# A helical minibinder against an Agromyces Rho N-terminal domain-containing protein

An aspartate in a short loop between helices marked one end of the site, where serine, arginine and aspartate side chains from the binder converged on it. From there, a surface rich in alanine, valine and leucine ran along the helices, bordered by charged residues. The target was a Rho termination factor N-terminal domain-containing protein from Agromyces, and the binder was a 63-residue design of two helices.

Target sequence: MAPKKVEKAAKKAISKARDAVDEATKAVRKLDRASKRRVKKLDAEVVALTKLTAKSAKRVDRASRKLQKAAAVAVSAAALAQESEDFTEARLSQTTTLPDPQVDLVEVVEVIDVVEVVDASAAPAQSEPNFRELRDEAKQRAVPGYSRMNKAALLDALGRS

Starting binder: SELLREQARLLERIRNTFENAARMVADIARETGSPRDRDAAESFRRAAKKAGDAKREVEEELS

Predicted structure:
Amino acid sequence: MAPKKVEKAAKKAISKARDAVDEATKAVRKLDRASKRRVKKLDAEVVALTKLTAKSAKRVDRASRKLQKAAAVAVSAAALAQESEDFTEARLSQTTTLPDPQVDLVEVVEVIDVVEVVDASAAPAQSEPNFRELRDEAKQRAVPGYSRMNKAALLDALGRS
Amino acid sequence: SELLREQARLLERIRNTFENAARMVADIARETGSPRDRDAAESFRRAAKKAGDAKREVEEELS
Repeated sequence: MAPKKVEKAAKKAISKARDAVDEATKAVRKLDRASKRRVKKLDAEVVALTKLTAKSAKRVDRASRKLQKAAAVAVSAAALAQESEDFTEARLSQTTTLPDPQVDLVEVVEVIDVVEVVDASAAPAQSEPNFRELRDEAKQRAVPGYSRMNKAALLDALGRS
Repeated sequence: SELLREQARLLERIRNTFENAARMVADIARETGSPRDRDAAESFRRAAKKAGDAKREVEEELS
């Protein structure tokens, strides 16, 4: 699939996801007050989906900018380099990545779209000193799932709550 | 590609969540008789349909 076509399809998908989430947000607001209490978990789910949709939109935008930058570099390199721009380096051909067997709470890199993921992954991993302290505190407090939480989730569970 | 697959999974989660919400809210609306709750259930159904249609479009781009 051509990169431009993929970019267009991805932007369209995120736009439709945002529309769906926005409509659900309005639906929560329409509920009677008593009914709203009965479905409080539903409100939390809508908020969570709103955040996931926003994260997906950011990844699409970053991937789009990175594709544009890479295309510009490739054009410049082709203009400078002769016929050797086709290095037989097996460059992308060996990137047969499949989604891992598990989508375990990590910022899942689904391959191409998230060159940014390395940066996001680096930020949480690079914060391990604080992350480790937060995880140890969560362990002392018996926070469920503390070992699978990232730094932001640990901060929320320990500091905010 | 992988970005579209991730988005299809997100859209599927949205569709399932909002379908379940529509059913739950519709049951509540039957109990309460509230037209506002009925309107909310319909909005969840529309949101689920939008997500399902979008997921279908994404899956066609993947094939």

All structures and binding outcomes here were predicted, not measured. Each round mutated the best binder so far, called the template, and compared the variant with it.

## The middle of the interface

In round 1, the Ala51Tyr variant was predicted to be a much weaker binder than the template. Ala51, on the binder's second helix, had only grazed target Ala20, and with tyrosine there the complex could not be modelled reliably. A light contact need not mean spare room: the ring may have been too large for the gap between the helices.

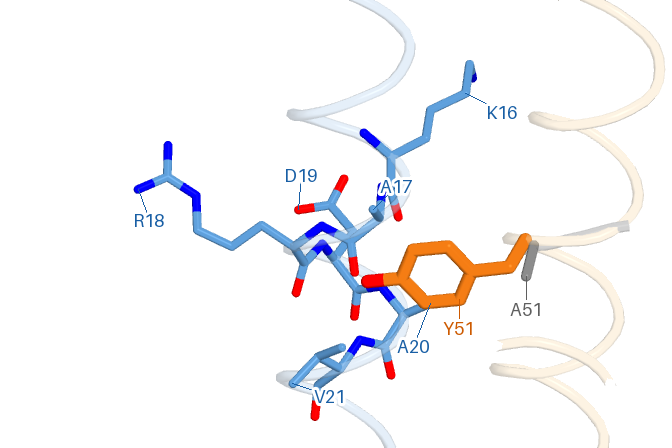
Ala51Tyr, laid onto the earlier design's pose near target Lys16, Ala17, Asp19 and Ala20, with the old side chain gray, the new one orange and target residues blue. Only one of the repeated predictions is pictured each time, with dashes for its possible hydrogen bonds; the description keeps to bonds found in a majority of the models.

In round 2, Ile14Thr was detrimental to predicted binding. Ile14, on the first helix, had rested against target Leu49, whereas the variant's position on the target was uncertain. Threonine keeps isoleucine's branching but is shorter and carries a hydroxyl, which probably suited this hydrophobic surface poorly.

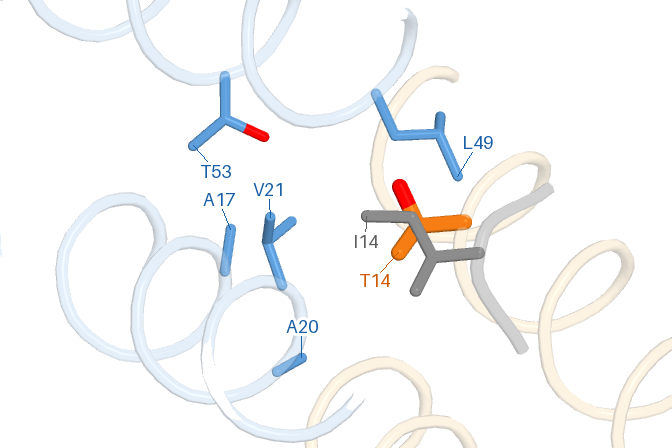
Ile14Thr, with target Ala17, Val21, Leu49 and Thr53.

For Leu10Thr, in round 3, the computed outcome was negative for binding. Leu10, one turn earlier on the same helix, had lain against target Leu52. Again no dependable arrangement emerged, suggesting that this stretch needed the reach and nonpolar character of the larger side chains. The starting design remained the template.

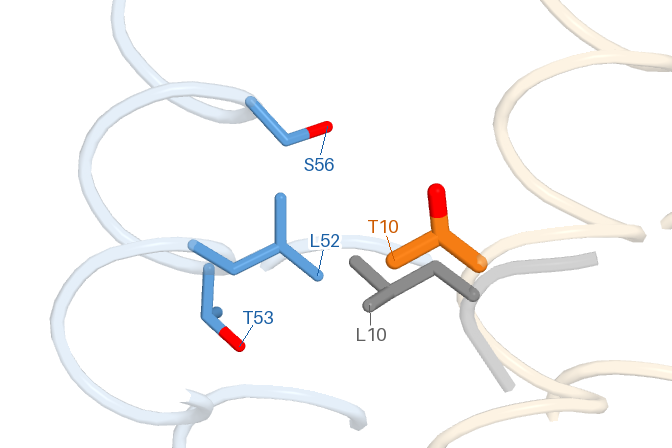
Leu10Thr, with target Leu52, Thr53 and Ser56.

## The inner face of the second helix

Round 4 combined Ala40Ser and Lys50Met, which together were predicted to favor complex formation. Ser40 kept alanine's contacts with target Ala27 and Leu31 and added a hydrogen bond to the Ala27 backbone. Met50 gave up lysine's salt bridge with target Glu23 and settled against target Asp19 and Ala20. A small hydrogen-bond donor and a flexible nonpolar chain could each have helped, so neither could be credited alone. The double mutant became the template.

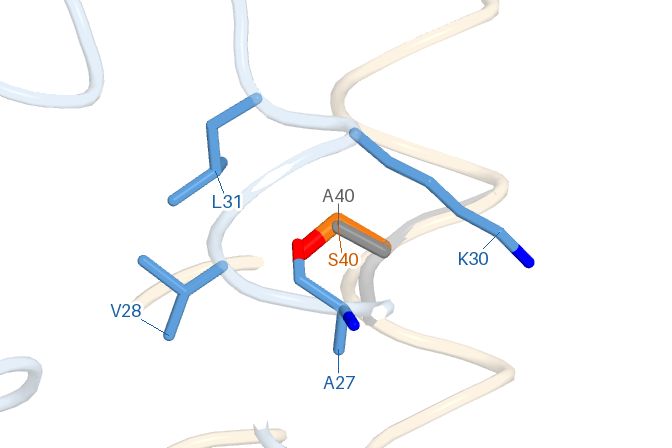
Ala40Ser, with target Ala27, Val28, Lys30 and Leu31.

In round 5, the variant carrying Ser40Trp and Met50Tyr was predicted to bind far more weakly than the template. No trustworthy model of the complex remained to show what became of the contacts just described. Tryptophan was a plausible source of crowding where only alanine and serine had fitted, but the tyrosine could also have been responsible.

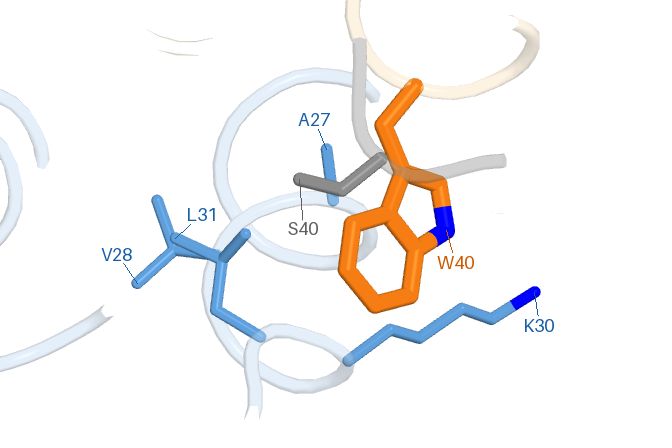
Ser40Trp, with target Ala27, Val28, Lys30 and Leu31.

## The charged margins

In round 6, Glu2Arg was neutral for predicted binding. Glu2, at the start of the first helix, had no consistent partner, and arginine merely brushed target Glu110, outside the main site. Charge apparently mattered little this far out, and the template was kept.

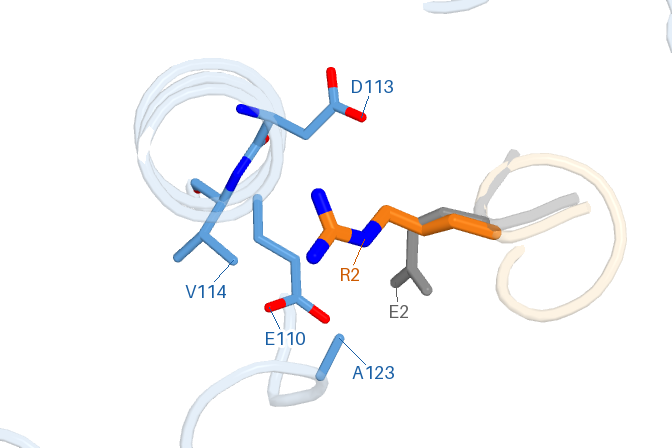
Glu2Arg, with the old binder laid onto the new pose, near target Glu110, Asp113 and Val114.

For Arg46Tyr, in round 7, computed binding was flat. Arg46, on the second helix, had formed a salt bridge with target Glu23 while lying close to the like charge of target Lys30. Tyrosine leaned on Glu23 instead, and binder Asp39 gained a salt bridge to Lys30. The lost attraction may have been offset by this new pairing and by relief of the repulsion. The mutation was not retained.

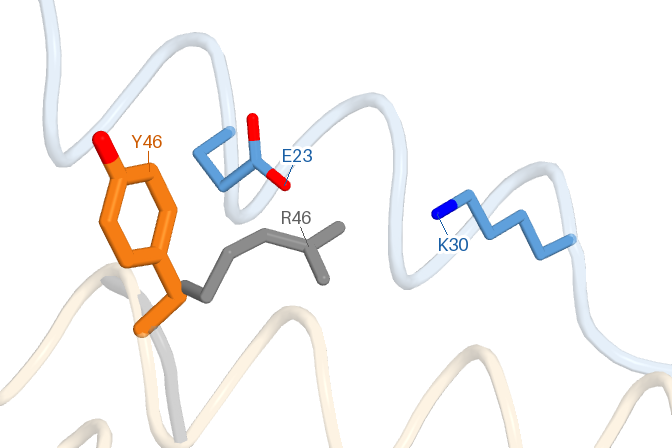
Arg46Tyr, with target Glu23 and Lys30.

In round 8, Ser43Lys was predicted to disfavor complex formation strongly. Ser43, a turn earlier, had sat against target Glu23 and Ala27 and hydrogen-bonded to target Lys30. Lysine gained a salt bridge with Glu23 and touched target Lys26, Ala27 and Lys30, but the hydrogen bond disappeared, as did the contact between binder Asp37 and target Leu31. A long, positive side chain beside the target's lysines probably cost more than the salt bridge returned.

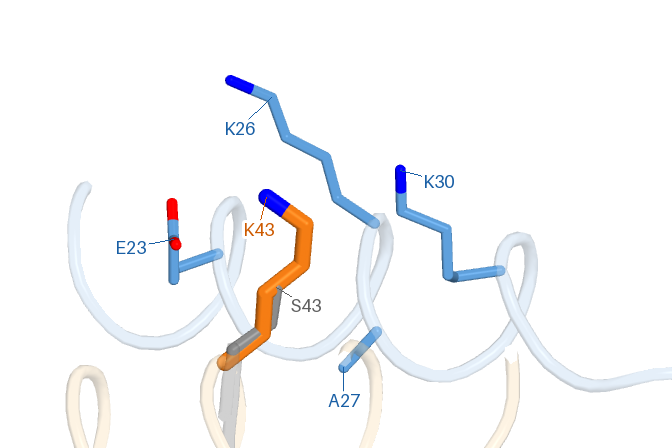
Ser43Lys, with target Glu23, Lys26, Ala27 and Lys30.

In round 9, the Arg36His variant was about level with the template in predicted binding. Arg36, near the start of the second helix, had hydrogen-bonded to the backbone of target Arg29 and Lys30 and formed a salt bridge with the loop aspartate, target Asp32. Histidine simply rested against Asp32. The contacts did not explain why this loss cost so little, although exposed polar pairings often gain little over contact with water. Arginine stayed.

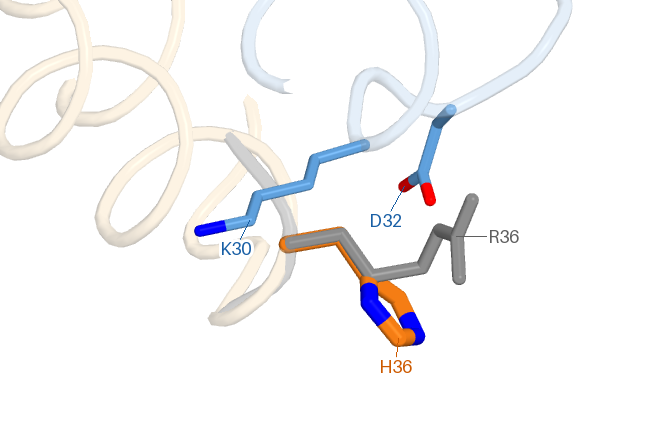
Arg36His, with the old binder laid onto the new pose, beside target Lys30 and Asp32.

As far as predicted binding went, Glu61Leu in round 10 was neutral. Glu61, near the binder's C-terminus, had touched target Ala9, while leucine only skimmed target Lys5 and Ala9. This end seemed to offer little surface for a hydrophobic side chain to bury, and the template was unchanged.

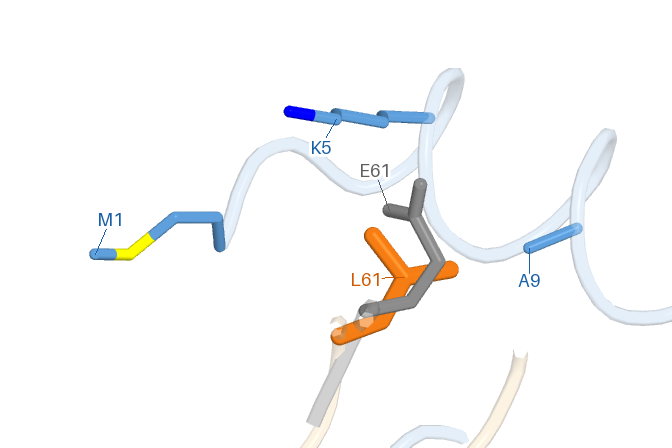
Glu61Leu, with target Met1, Lys5 and Ala9.

Round 11 introduced Arg46Glu, with a negative computed outcome for binding. The salt bridge with target Glu23 gave way to a marginal contact between acidic side chains. Since uncharged tyrosine had been tolerated here, repulsion from Glu23 was a likelier cause than the loss of arginine alone. The mutation was discarded.

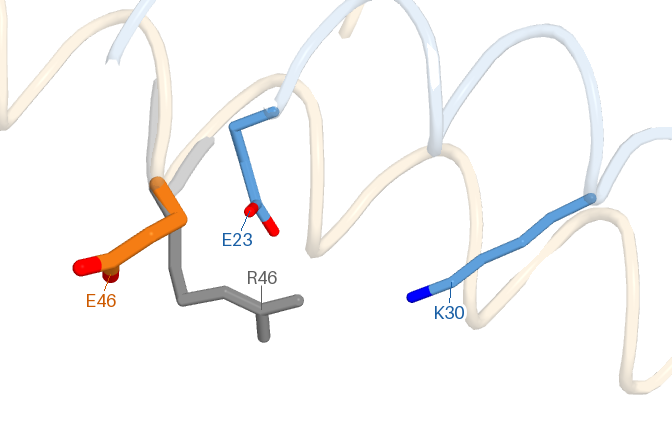
Arg46Glu, with target Glu23 and Lys30.

## Along the first helix

In round 12, Ala21Gly was predicted to favor complex formation strongly. Ala21 had pressed against target Leu42, which glycine scarcely reached. Elsewhere, binder Phe44 gained contacts with target Val28 and Val46, while binder Gln7 lost target Ala13 and binder Val25 lost target Leu31. Glycine usually destabilizes a helix, but removing the methyl group may have let the binder resettle with Phe44 deeper among the target's hydrophobic side chains. This variant became the template.

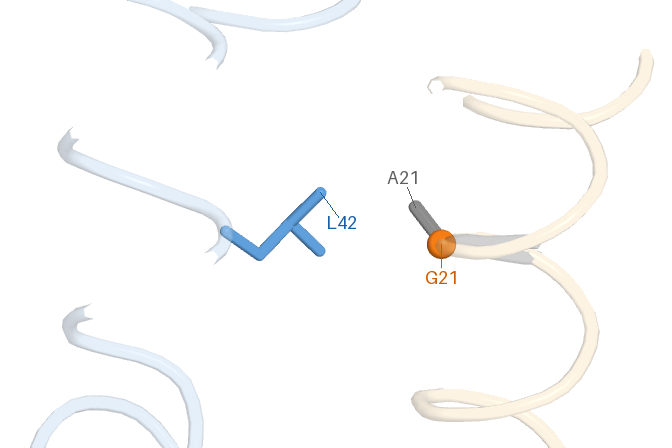
Ala21Gly, with target Leu42.

Round 13 applied Glu2Arg to the new template, and predicted binding was essentially no different. Glutamate again had no stable partner, and arginine made only glancing contact, this time with target Asp113 and Glu116. The change of partners suggested incidental encounters with an acidic stretch of the target. Glutamate stayed.

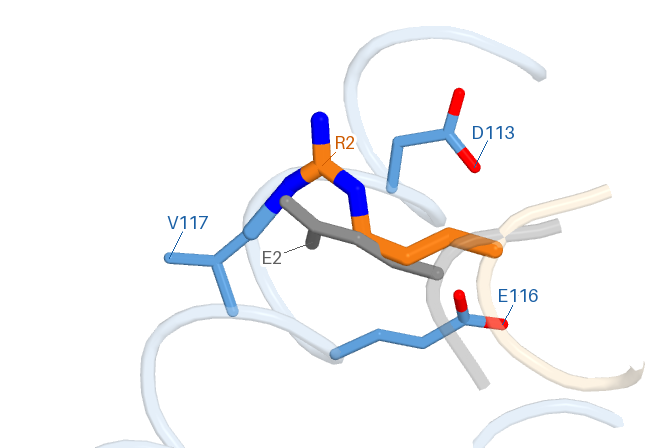
Glu2Arg, with target Asp113, Glu116 and Val117.

In round 14, Gln7Pro was beneficial to predicted binding. Gln7 had touched target Ala10 and hydrogen-bonded to its backbone, whereas proline lay against target Ile14. Binder Leu3 also gained contacts with target Val6 and Glu7, and binder Glu6 formed a hydrogen bond to target Ser56. Proline tends to disrupt helices, but this near the N-terminus its compact nonpolar ring may have helped to reseat the first turns. The mutation joined the template.

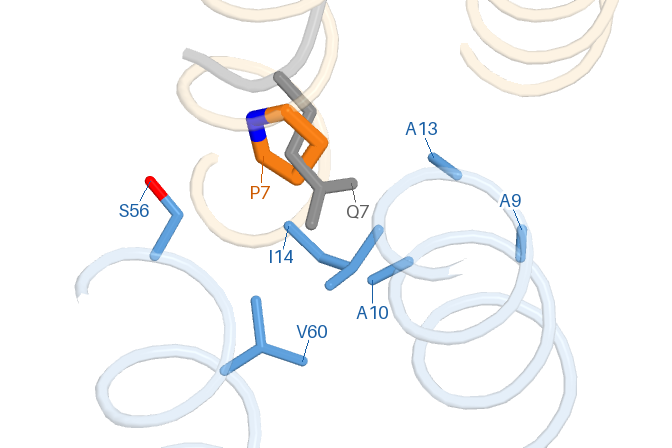
Gln7Pro, with target Ala10, Ala13, Ile14, Ser56 and Val60.

## The center of the second helix

For Phe44Ser with Met50Phe, in round 15, the computed outcome was strongly negative for binding. Phe44 had nestled among target Ala24, Ala27, Val28, Leu42 and Val46; serine kept only a faint contact with Ala27. Phe50 retained methionine's contacts with target Asp19 and Ala20 and added target Lys16.

The changes spread to both ends of the interface. Binder Leu3 lost target Ala10 and Val60, and binder Glu6 lost its hydrogen bond to target Ser56. At the loop, binder Asp37 closed against target Asp32, while binder Arg36 bonded to the backbone of target Arg29 and approached the like charge of target Lys36. Emptying the hydrophobic space around position 44 was the most plausible cause of the decline, though the paired mutations left this unproven. Neither was kept.

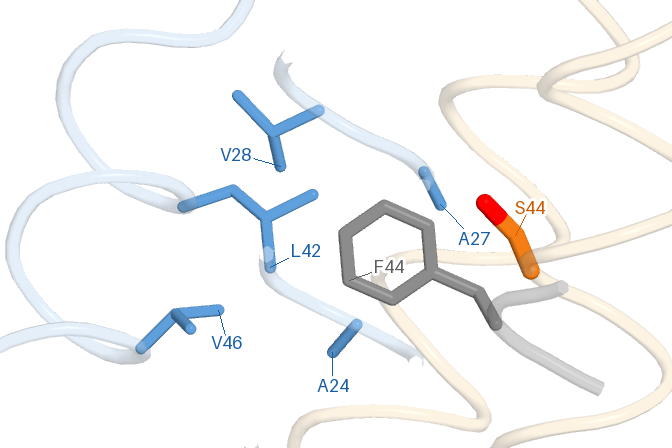
Phe44Ser, with target Ala24, Ala27, Val28, Leu42 and Val46.

In round 16, Met50Gln was predicted to leave complex formation largely unaffected. Methionine's packing against target Asp19 and Ala20 gave way to light contacts with target Ala20 and Glu23, and binder Arg46 moved against Glu23. A polar chain of similar length thus served about as well, suggesting that methionine's hydrophobic contact was not essential. The template kept Met50.

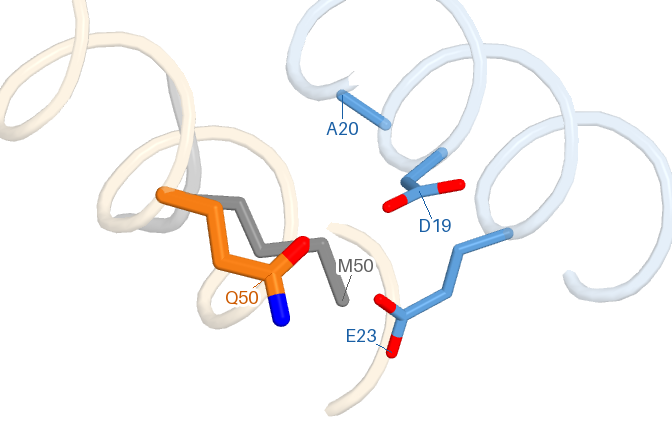
Met50Gln, with target Asp19, Ala20 and Glu23.

## What the target asks of a binder

The best design carried Gln7Pro, Ala21Gly, Ala40Ser and Lys50Met. It was predicted to bind far better than the starting design, and its interface was modelled with confidence.

Final binder: SELLREPARLLERIRNTFENGARMVADIARETGSPRDRDSAESFRRAAKMAGDAKREVEEELS

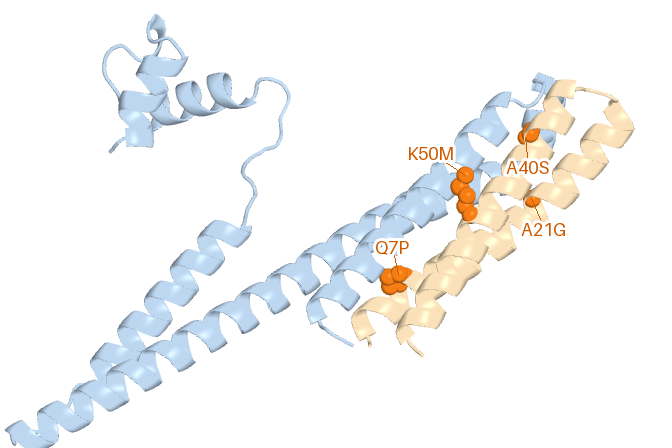
The final complex, with the target pale blue, the binder pale orange and the side chains that differ from the start shown as orange spheres.

The predictions favored a hydrophobic core on the binder, with Leu10 and Ile14 against target Leu52 and Leu49, and Phe44 among target Ala24, Val28, Leu42 and Val46. Binder Phe18 lay in the same core but was never varied. Around it, they favored compact side chains: glycine at binder position 21, proline at 7, serine at 43 and alanine at 51. Serine at 40 with methionine at 50 was favored as a pair, and glutamine could replace the methionine. At binder positions 2, 36 and 61, the substitutions tried made little predicted difference.

The predictions argued against threonine at binder positions 10 and 14, tyrosine at 51, lysine at 43 beside the target's lysines, and glutamate at 46 facing target Glu23, where arginine or tyrosine served. They also disfavored tryptophan at 40 with tyrosine at 50, and serine at 44 with phenylalanine at 50, each tested only as a pair. Overall, the models favored a filled hydrophobic core and small side chains where the helices approached closely, and an added salt bridge was no guarantee of a gain.